# Reading a minibinder's interface with an ABM domain, one swap at a time

The surface covered by this 89-residue minibinder is a mostly helical stretch of an ABM domain-containing protein, running on through a loop into a strand. It mixes hydrophobic side chains with acidic and basic ones, and the binder lays its first and second helices against it. Every structure and effect described here is predicted, and none rests on a measurement.

Target sequence: MICVIATIKAKTDQRQALLVCIQDNLSNVHAEVGCVEYQPMVDTESSLGAQELDEDAVVMVEKWETMSDLNAHSVAPHMLDYREKVKDIVESVSLKVLTTA

Starting binder: SNHEEEERDKEIIERIKDILQRLINLLAEGQADASSAIWMKSYLRFGQYLVEEFKDNEDLREEVEELREYVEEFKEYLEEFLEELEENQ

Backbone model:
């Protein structure tokens, strides 16, 4: 089981446009071999003092059965198309690729 | 099985080689878009990761060796492109 936390920071005022592009691609990603979870999420306010908030960020919460499944996802044709569609509205991406401790 | 995993890994390597070749062509022709720099860096890192991950896999040796050549060539074009972008800012 491979978990991915991808923080995608949109350019100012572009987060909704980014979300539309991500949502349009969900059925393609969910059909991939080994896709257990692939969900765009945004911050929600809480009482937790250590919480960090970013109104421009979308966080992808992903789970893949194997590293090979994640590698195939990275070069899938629909992911190439998605990246081209969002190239002008994404400011930065940071990734954590995780397994059970 | 191991055979199915190896065939899948060969397919992944072939896909990244194809992507890198297309990007090399765009860079060599002066047609690369500055807004694609984030994703070009990501493809370089992914290619480098696969070379290192499979460097000791005898069944993938030829595929990895070929990928390494594409990664090296793409890296040279990308570094020159990024340097030009920084100098023009």
């Amino acid at each position: 089981m491979i978990c991915v936390i991808a923080t995608i920071k949109a350019k100012t005022d572009q987060r909704q446009a980014l979300l539309v592009c991500i949502q349009d691609n969900l059925s393609n990603v969910h059909a991939e071999v080994g896709c257990v979870e692939y969900q765009p999420m945004v911050d929600t306010e809480s009482s937790l003092g250590a919480q960090e908030l970013d109104e421009d960020a979308v966080v992808m919460v992903e789970k893949w059965e194997t590293m090979s499944d994640l590698n195939a996802h990275s070069v899938a044709p629909h992911m190439l198309d998605y990246r081209e569609k969002v190239k002008d509205i994404v400011e930065s991406v940071s990734l954590k690729v995780l397994t059970t401790a | 099985s191991n055979h199915e995993e190896e065939e899948r890994d060969k397919e992944i390597i072939e896909r990244i080689k194809d992507i890198l070749q297309r990007l090399i062509n765009l860079l060599a022709e002066g047609q690369a878009d500055a807004s694609s720099a984030i994703w070009m860096k990501s493809y370089l890192r992914f290619g480098q990761y696969l070379v290192e991950e499979f460097k000791d896999n005898e069944d993938l040796r030829e595929e990895v060796e070929e990928l390494r050549e594409y990664v090296e060539e793409f890296k040279e074009y990308l570094e020159e492109f990024l340097e030009e972008l920084e100098e023009n800012q």

Each variant makes one swap in the parent sequence, meaning the best design so far, and is compared with it. A swap is carried forward only if it improves on that parent.

## Y43R

Tyr43, on the binder's second helix, rests against the target's Leu80 and Arg83 and hydrogen-bonds to the latter. What happens when arginine takes its place?

Predicted affinity falls sharply. Arg43 hydrogen-bonds to target Ser74 instead, and binder Trp39 loses its hydrogen bond to the Arg83 backbone. A positive side chain is probably a poor substitute for a ring lying beside a leucine and an arginine.

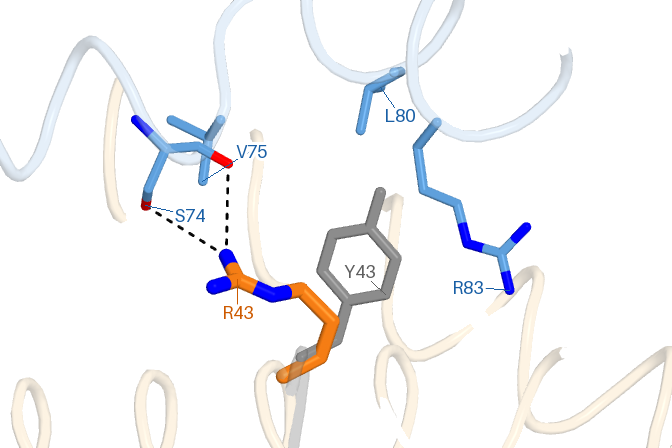
Y43R with target Ser74, Val75, Leu80 and Arg83, showing the old side chain in gray, the new one in orange and target residues in blue. Each close-up shows one of several predicted models, with close polar atoms joined by dashes; the text follows the consensus of the predictions, so the two can differ.

## S36D

The binder's Ser36, also on the second helix, only grazes target Lys87. How does an aspartate fare there?

Predicted binding is improved, and S36D joins the parent sequence. Asp36 forms a salt bridge with Lys87, while binder Ile38 gains contact with target Val90. The new charge pair seems to outweigh any repulsion from the target's nearby Glu84.

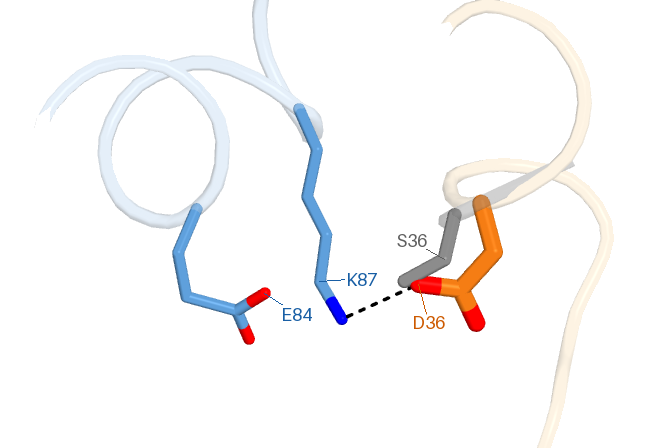
S36D beside target Glu84 and Lys87.

## I16V

On the first helix, Ile16 sits against the target's Val75. What does trimming it to valine do?

The variant underperforms in silico. Val16, shorter by a carbon, hardly reaches Val75, so the likely cost is looser hydrophobic packing.

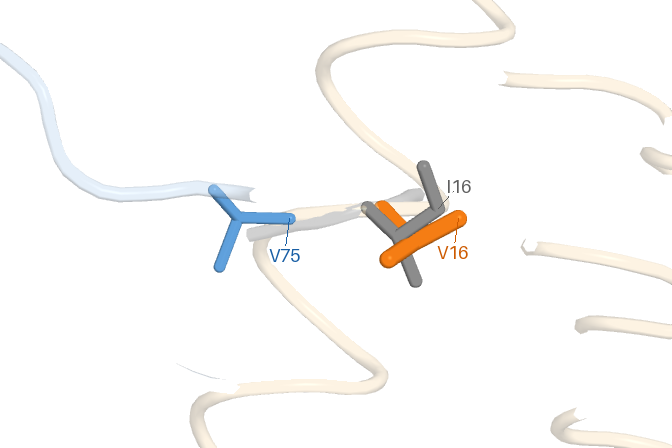
I16V with the target's Val75.

## W39F

Trp39, on the second helix, lies against target Arg83 and Lys87 and hydrogen-bonds to the Arg83 backbone. How does phenylalanine compare?

Predicted affinity rises, and W39F is carried forward alongside S36D. Phe39 cannot make the hydrogen bond, but it keeps both neighbors and adds target Val86. The smaller, nonpolar ring may fit more snugly between that valine and the hydrocarbon stems of the charged residues.

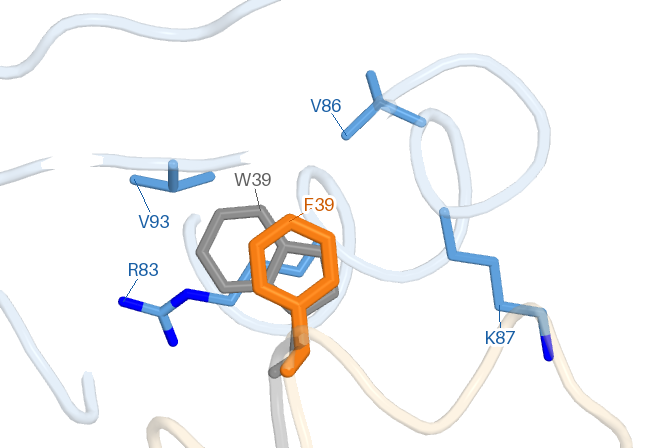
W39F among target Arg83, Val86, Lys87 and Val93.

## F39L

The binder's Phe39 now touches target Arg83, Val86 and Lys87. What if it becomes leucine?

Predicted binding is greatly reduced. Leu39 retains only Arg83. Nearby, binder Asp36 stops packing against Lys87, and binder Ile38 loses target Val90 and Glu91. Hydrophobicity alone appears insufficient here, as leucine lacks the ring's reach and broad, flat face.

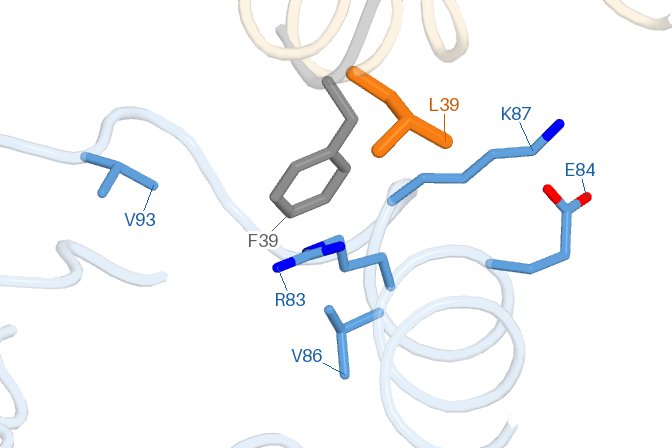
F39L with target Arg83, Glu84, Val86, Lys87 and Val93.

## S35R

Ser35, early in the second helix, contacts the target's Lys87 and Asp88, with a hydrogen bond to Asp88. What is the effect of an arginine?

The swap is computed to be unfavorable. Arg35 keeps both neighbors and forms a salt bridge with Asp88, but binder Asp36 loses its packing against Lys87. The bulky positive side chain may disturb that lysine, so a new salt bridge has to be weighed against its surroundings.

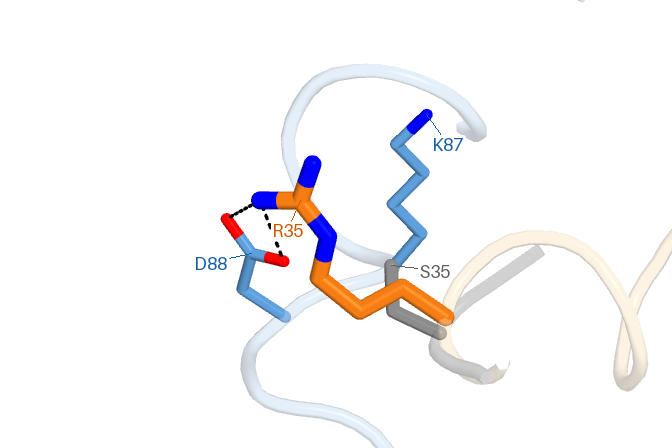
S35R next to target Lys87 and Asp88.

## D36I

The binder's Asp36 leans on target Lys87 and pairs with its charge, close to the acidic Glu84. How does the design respond to isoleucine here?

There is a large decrease in predicted affinity. Ile36 still touches Lys87 and removes the like-charge pairing with Glu84, but the salt bridge is gone. This suggests that the attraction to Lys87 is the main contribution of this position.

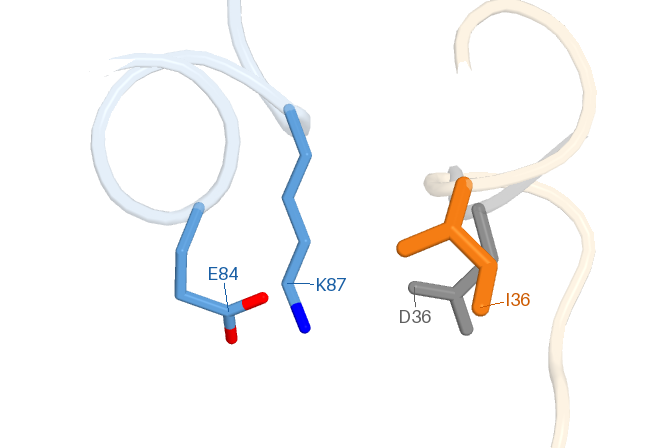
D36I with the target's Glu84 and Lys87.

## D36E

And what if the same Asp36, salt-bridged to target Lys87, becomes glutamate?

Predicted affinity decreases. Glu36 has the same packing, salt bridge and proximity to target Glu84, so the contacts do not explain the difference. One possibility is that the longer, more flexible side chain costs more to hold in place.

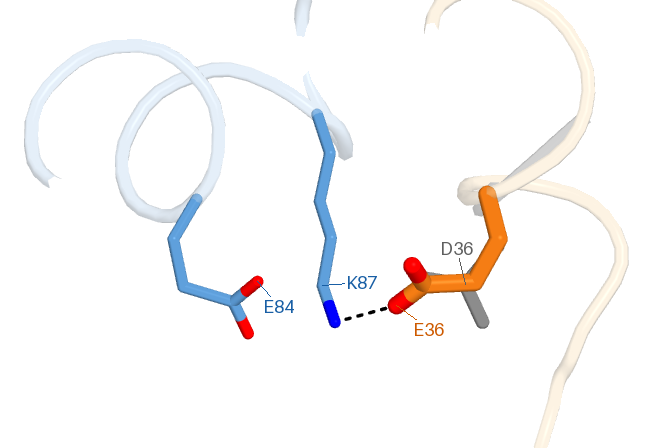
D36E alongside target Glu84 and Lys87.

## R15Y

Arg15, on the first helix, lies across the target's Val75 and Pro77. How does tyrosine do against these nonpolar residues?

It underperforms in silico by a wide margin. Tyr15 touches Val75 but no longer Pro77. Arginine's long, flexible chain may follow this surface in a way that a rigid ring cannot.

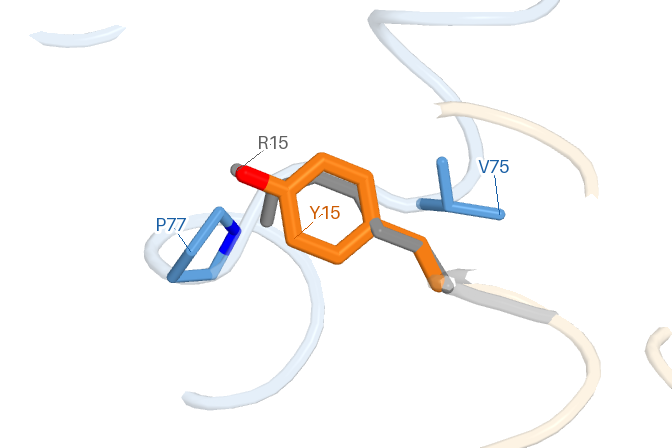
R15Y with target Val75 and Pro77.

## L50Y

Leu50, farther along the second helix, makes only glancing contact with target Asn71. What comes of enlarging it to tyrosine?

Predicted binding is reduced. Tyr50 does settle against Asn71, but binder Ile16 loses its contact with target Val75. The larger residue may shift the helices, giving up hydrophobic packing for a less useful contact.

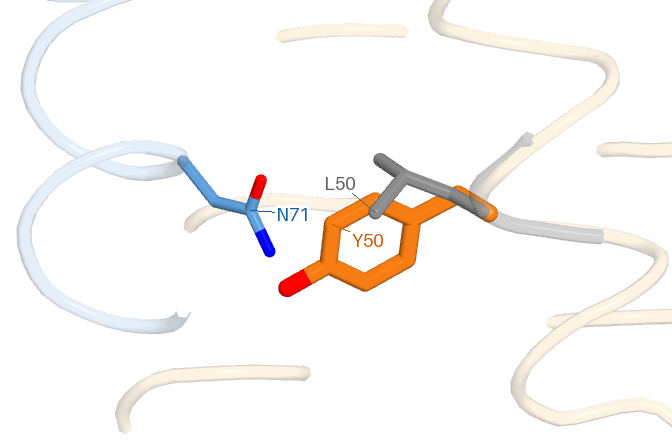
L50Y near the target's Asn71.

## R8H

Early in the first helix, Arg8 rests on target Asp69 and forms a salt bridge with it. What changes with histidine?

Predicted affinity falls. His8 hydrogen-bonds to target Ser68, as does binder Asp9, but the link to Asp69 disappears. Histidine is shorter and mostly neutral, and the new hydrogen bonds apparently do not make up for the charge pair.

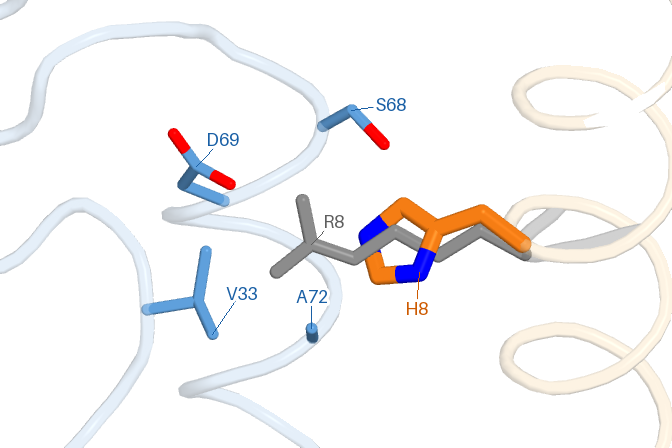
R8H with target Val33, Ser68, Asp69 and Ala72.

## F39Y

Tyrosine adds a hydroxyl to the binder's Phe39, which sits among target Arg83, Val86 and Lys87. What does that addition do?

It is computed to be strongly unfavorable. Tyr39 gains a hydrogen bond to target Glu84 but loses Val86, and binder Ile38 loses target Glu91. Accommodating the hydroxyl may pull the ring out of position. Of the residues tried here, only phenylalanine contacts Val86.

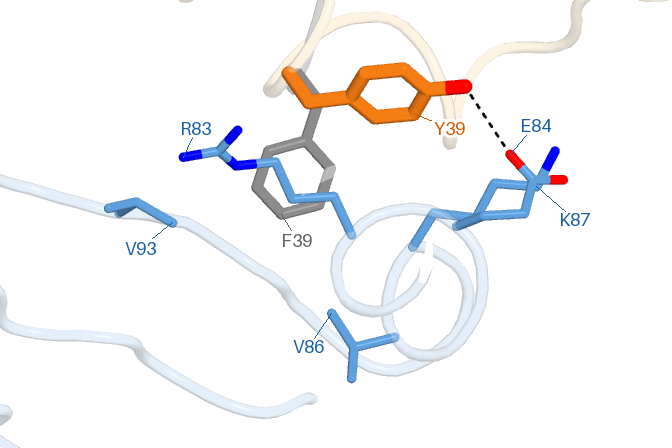
F39Y amid target Arg83, Glu84, Val86, Lys87 and Val93.

## R15H

How does histidine fare in place of the binder's Arg15, which spans target Val75 and Pro77?

The variant underperforms the parent sequence in silico. Like tyrosine, His15 keeps Val75 and misses Pro77. Both results suggest that reach and flexibility matter here, although the contacts do not show why tyrosine costs more.

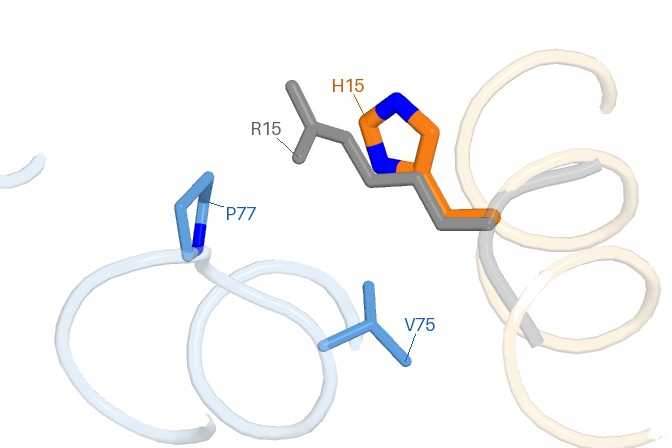
R15H beside target Val75 and Pro77.

## I38Y

Ile38, on the second helix, meets Val90 and Glu91 where the target's loop enters a strand. What happens with tyrosine?

Predicted affinity decreases. Tyr38 leaves both residues and touches target Val93 instead. The ring may be too long for the spot that isoleucine occupies.

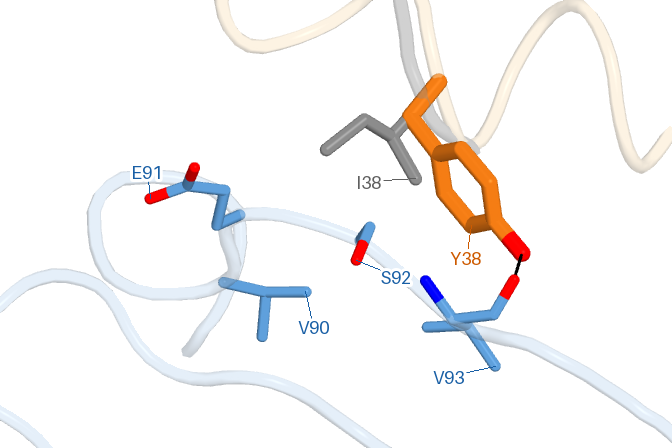
I38Y with target Val90, Glu91, Ser92 and Val93.

## I38F

What if phenylalanine, which has no hydroxyl, replaces the binder's Ile38 against target Val90 and Glu91?

Predicted binding is again reduced. Phe38 makes the same move to target Val93, which points to the ring's size and shape, more than the hydroxyl, as the likely problem in both variants.

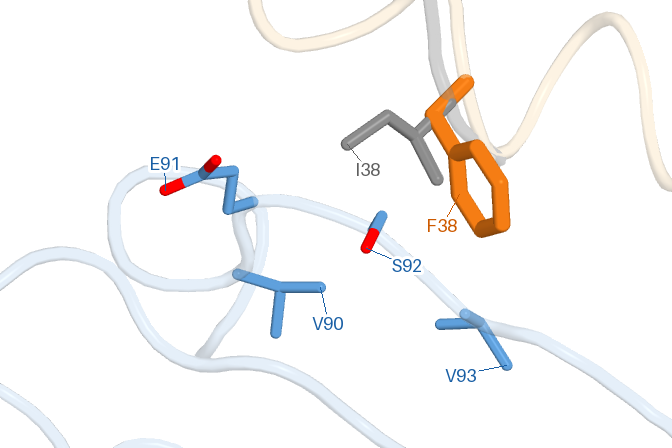
I38F next to target Val90, Glu91, Ser92 and Val93.

## F46M

Phe46, on the second helix, covers the target's Asn71, Ser74 and Val75. How does methionine compare?

This swap is computed to be unfavorable. Met46 keeps Asn71 and Ser74 but loses Val75, the hydrophobic member of the group. A slender chain probably covers this patch less fully than a ring does.

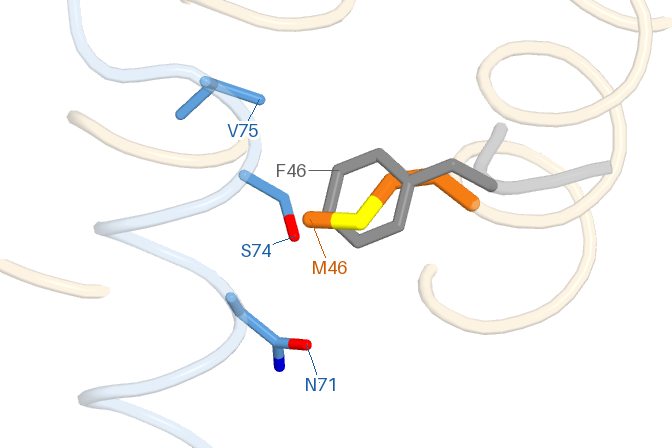
F46M with target Asn71, Ser74 and Val75.

## R8K

The binder's Arg8 lies against target Asp69 in a salt bridge. What does lysine do in its place?

Predicted binding is essentially unchanged, and the parent sequence keeps arginine. Lys8 preserves the salt bridge while its packing shifts to target Ser68. Taken with R8H, this suggests that a positive charge within reach of Asp69 matters more than the exact side chain.

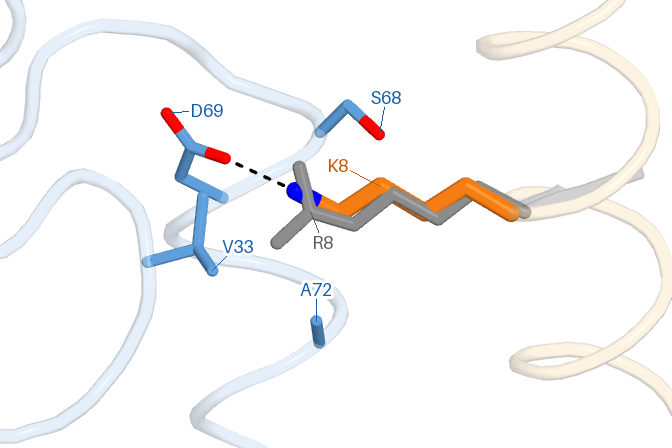
R8K among target Val33, Ser68, Asp69 and Ala72.

## I19M

Ile19, on the first helix, touches both Val75 and Leu80 of the target. What follows from a swap to methionine?

Predicted affinity falls steeply. Met19 holds on to Leu80 alone, and binder Ser35 loses contact with target Lys87. Isoleucine's branched shape seems to bridge the hydrophobic pair in a way that an unbranched chain does not.

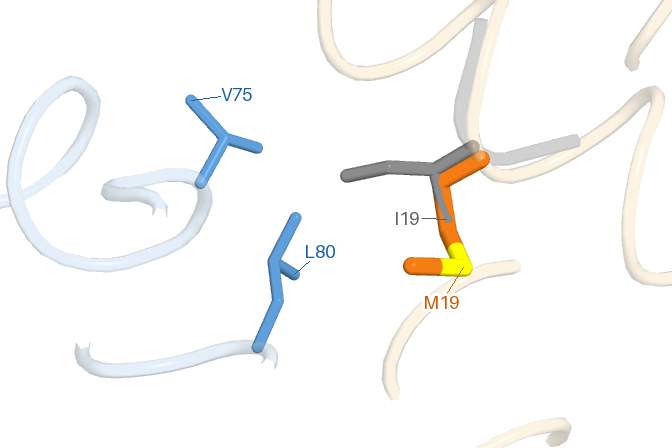
I19M with the target's Val75 and Leu80.

## L26K

Leu26, later in the first helix, has no consistent contact with the target. What happens when it becomes lysine?

Predicted affinity increases, and L26K is kept. Lys26 forms a salt bridge with target Glu84, though it also comes near the positive Lys87. It mirrors binder Asp36, which pairs with Lys87 and sits near Glu84, so together they plausibly complement the target's neighboring charges.

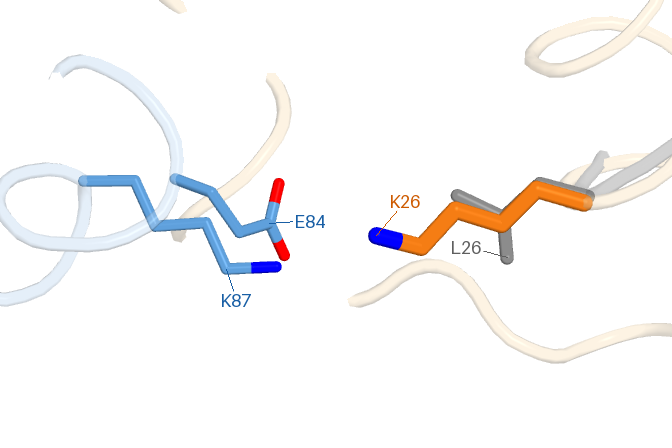
L26K beside target Glu84 and Lys87.

## The design with S36D, W39F and L26K

The best design overall carries S36D, W39F and L26K. It far outperforms the starting binder in silico, and its interface is predicted with confidence.

Final binder: SNHEEEERDKEIIERIKDILQRLINKLAEGQADASDAIFMKSYLRFGQYLVEEFKDNEDLREEVEELREYVEEFKEYLEEFLEELEENQ

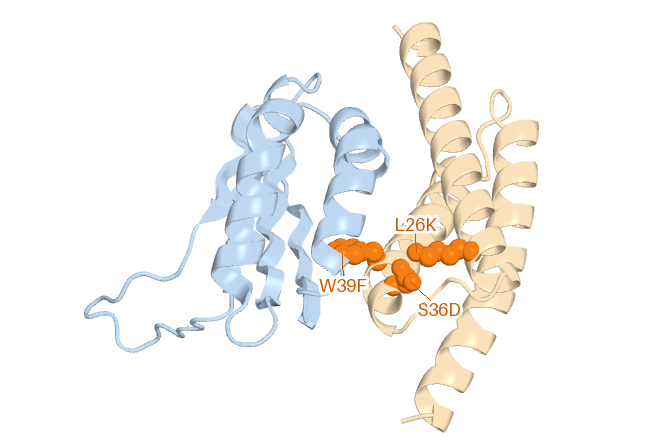
The whole final complex, with the target in pale blue, the binder in pale orange and the side chains changed by S36D, W39F and L26K as orange spheres.

## What this target wants from a binder

The predictions favor close hydrophobic packing around the target's Val75 and Leu80. The binder supplies it with isoleucines at 16 and 19, phenylalanine at 46 and tyrosine at 43, which also hydrogen-bonds to target Arg83. Arginine is preferred at 15 over either ring tried, although its contact with target Pro77 is absent from the final model. Farther along, the models favor phenylalanine at 39, reaching target Val86, and isoleucine at 38 against target Val90 and Glu91.

Around this packing, the predictions favor matched charges: arginine or lysine at binder position 8 for target Asp69, lysine at 26 for Glu84, and aspartate in preference to glutamate at 36 for Lys87. At 35, a small serine that hydrogen-bonds to target Asp88 does better than arginine.

The swaps most worth avoiding, given their large predicted losses, are Y43R, F39L, F39Y, D36I, R15Y and I19M. Aromatic rings at 38 and tyrosine at 50 are also disfavored. In these models, a new hydrogen bond or contact does not pay when it comes at the expense of packing against the target's Val75, Leu80 or Val86.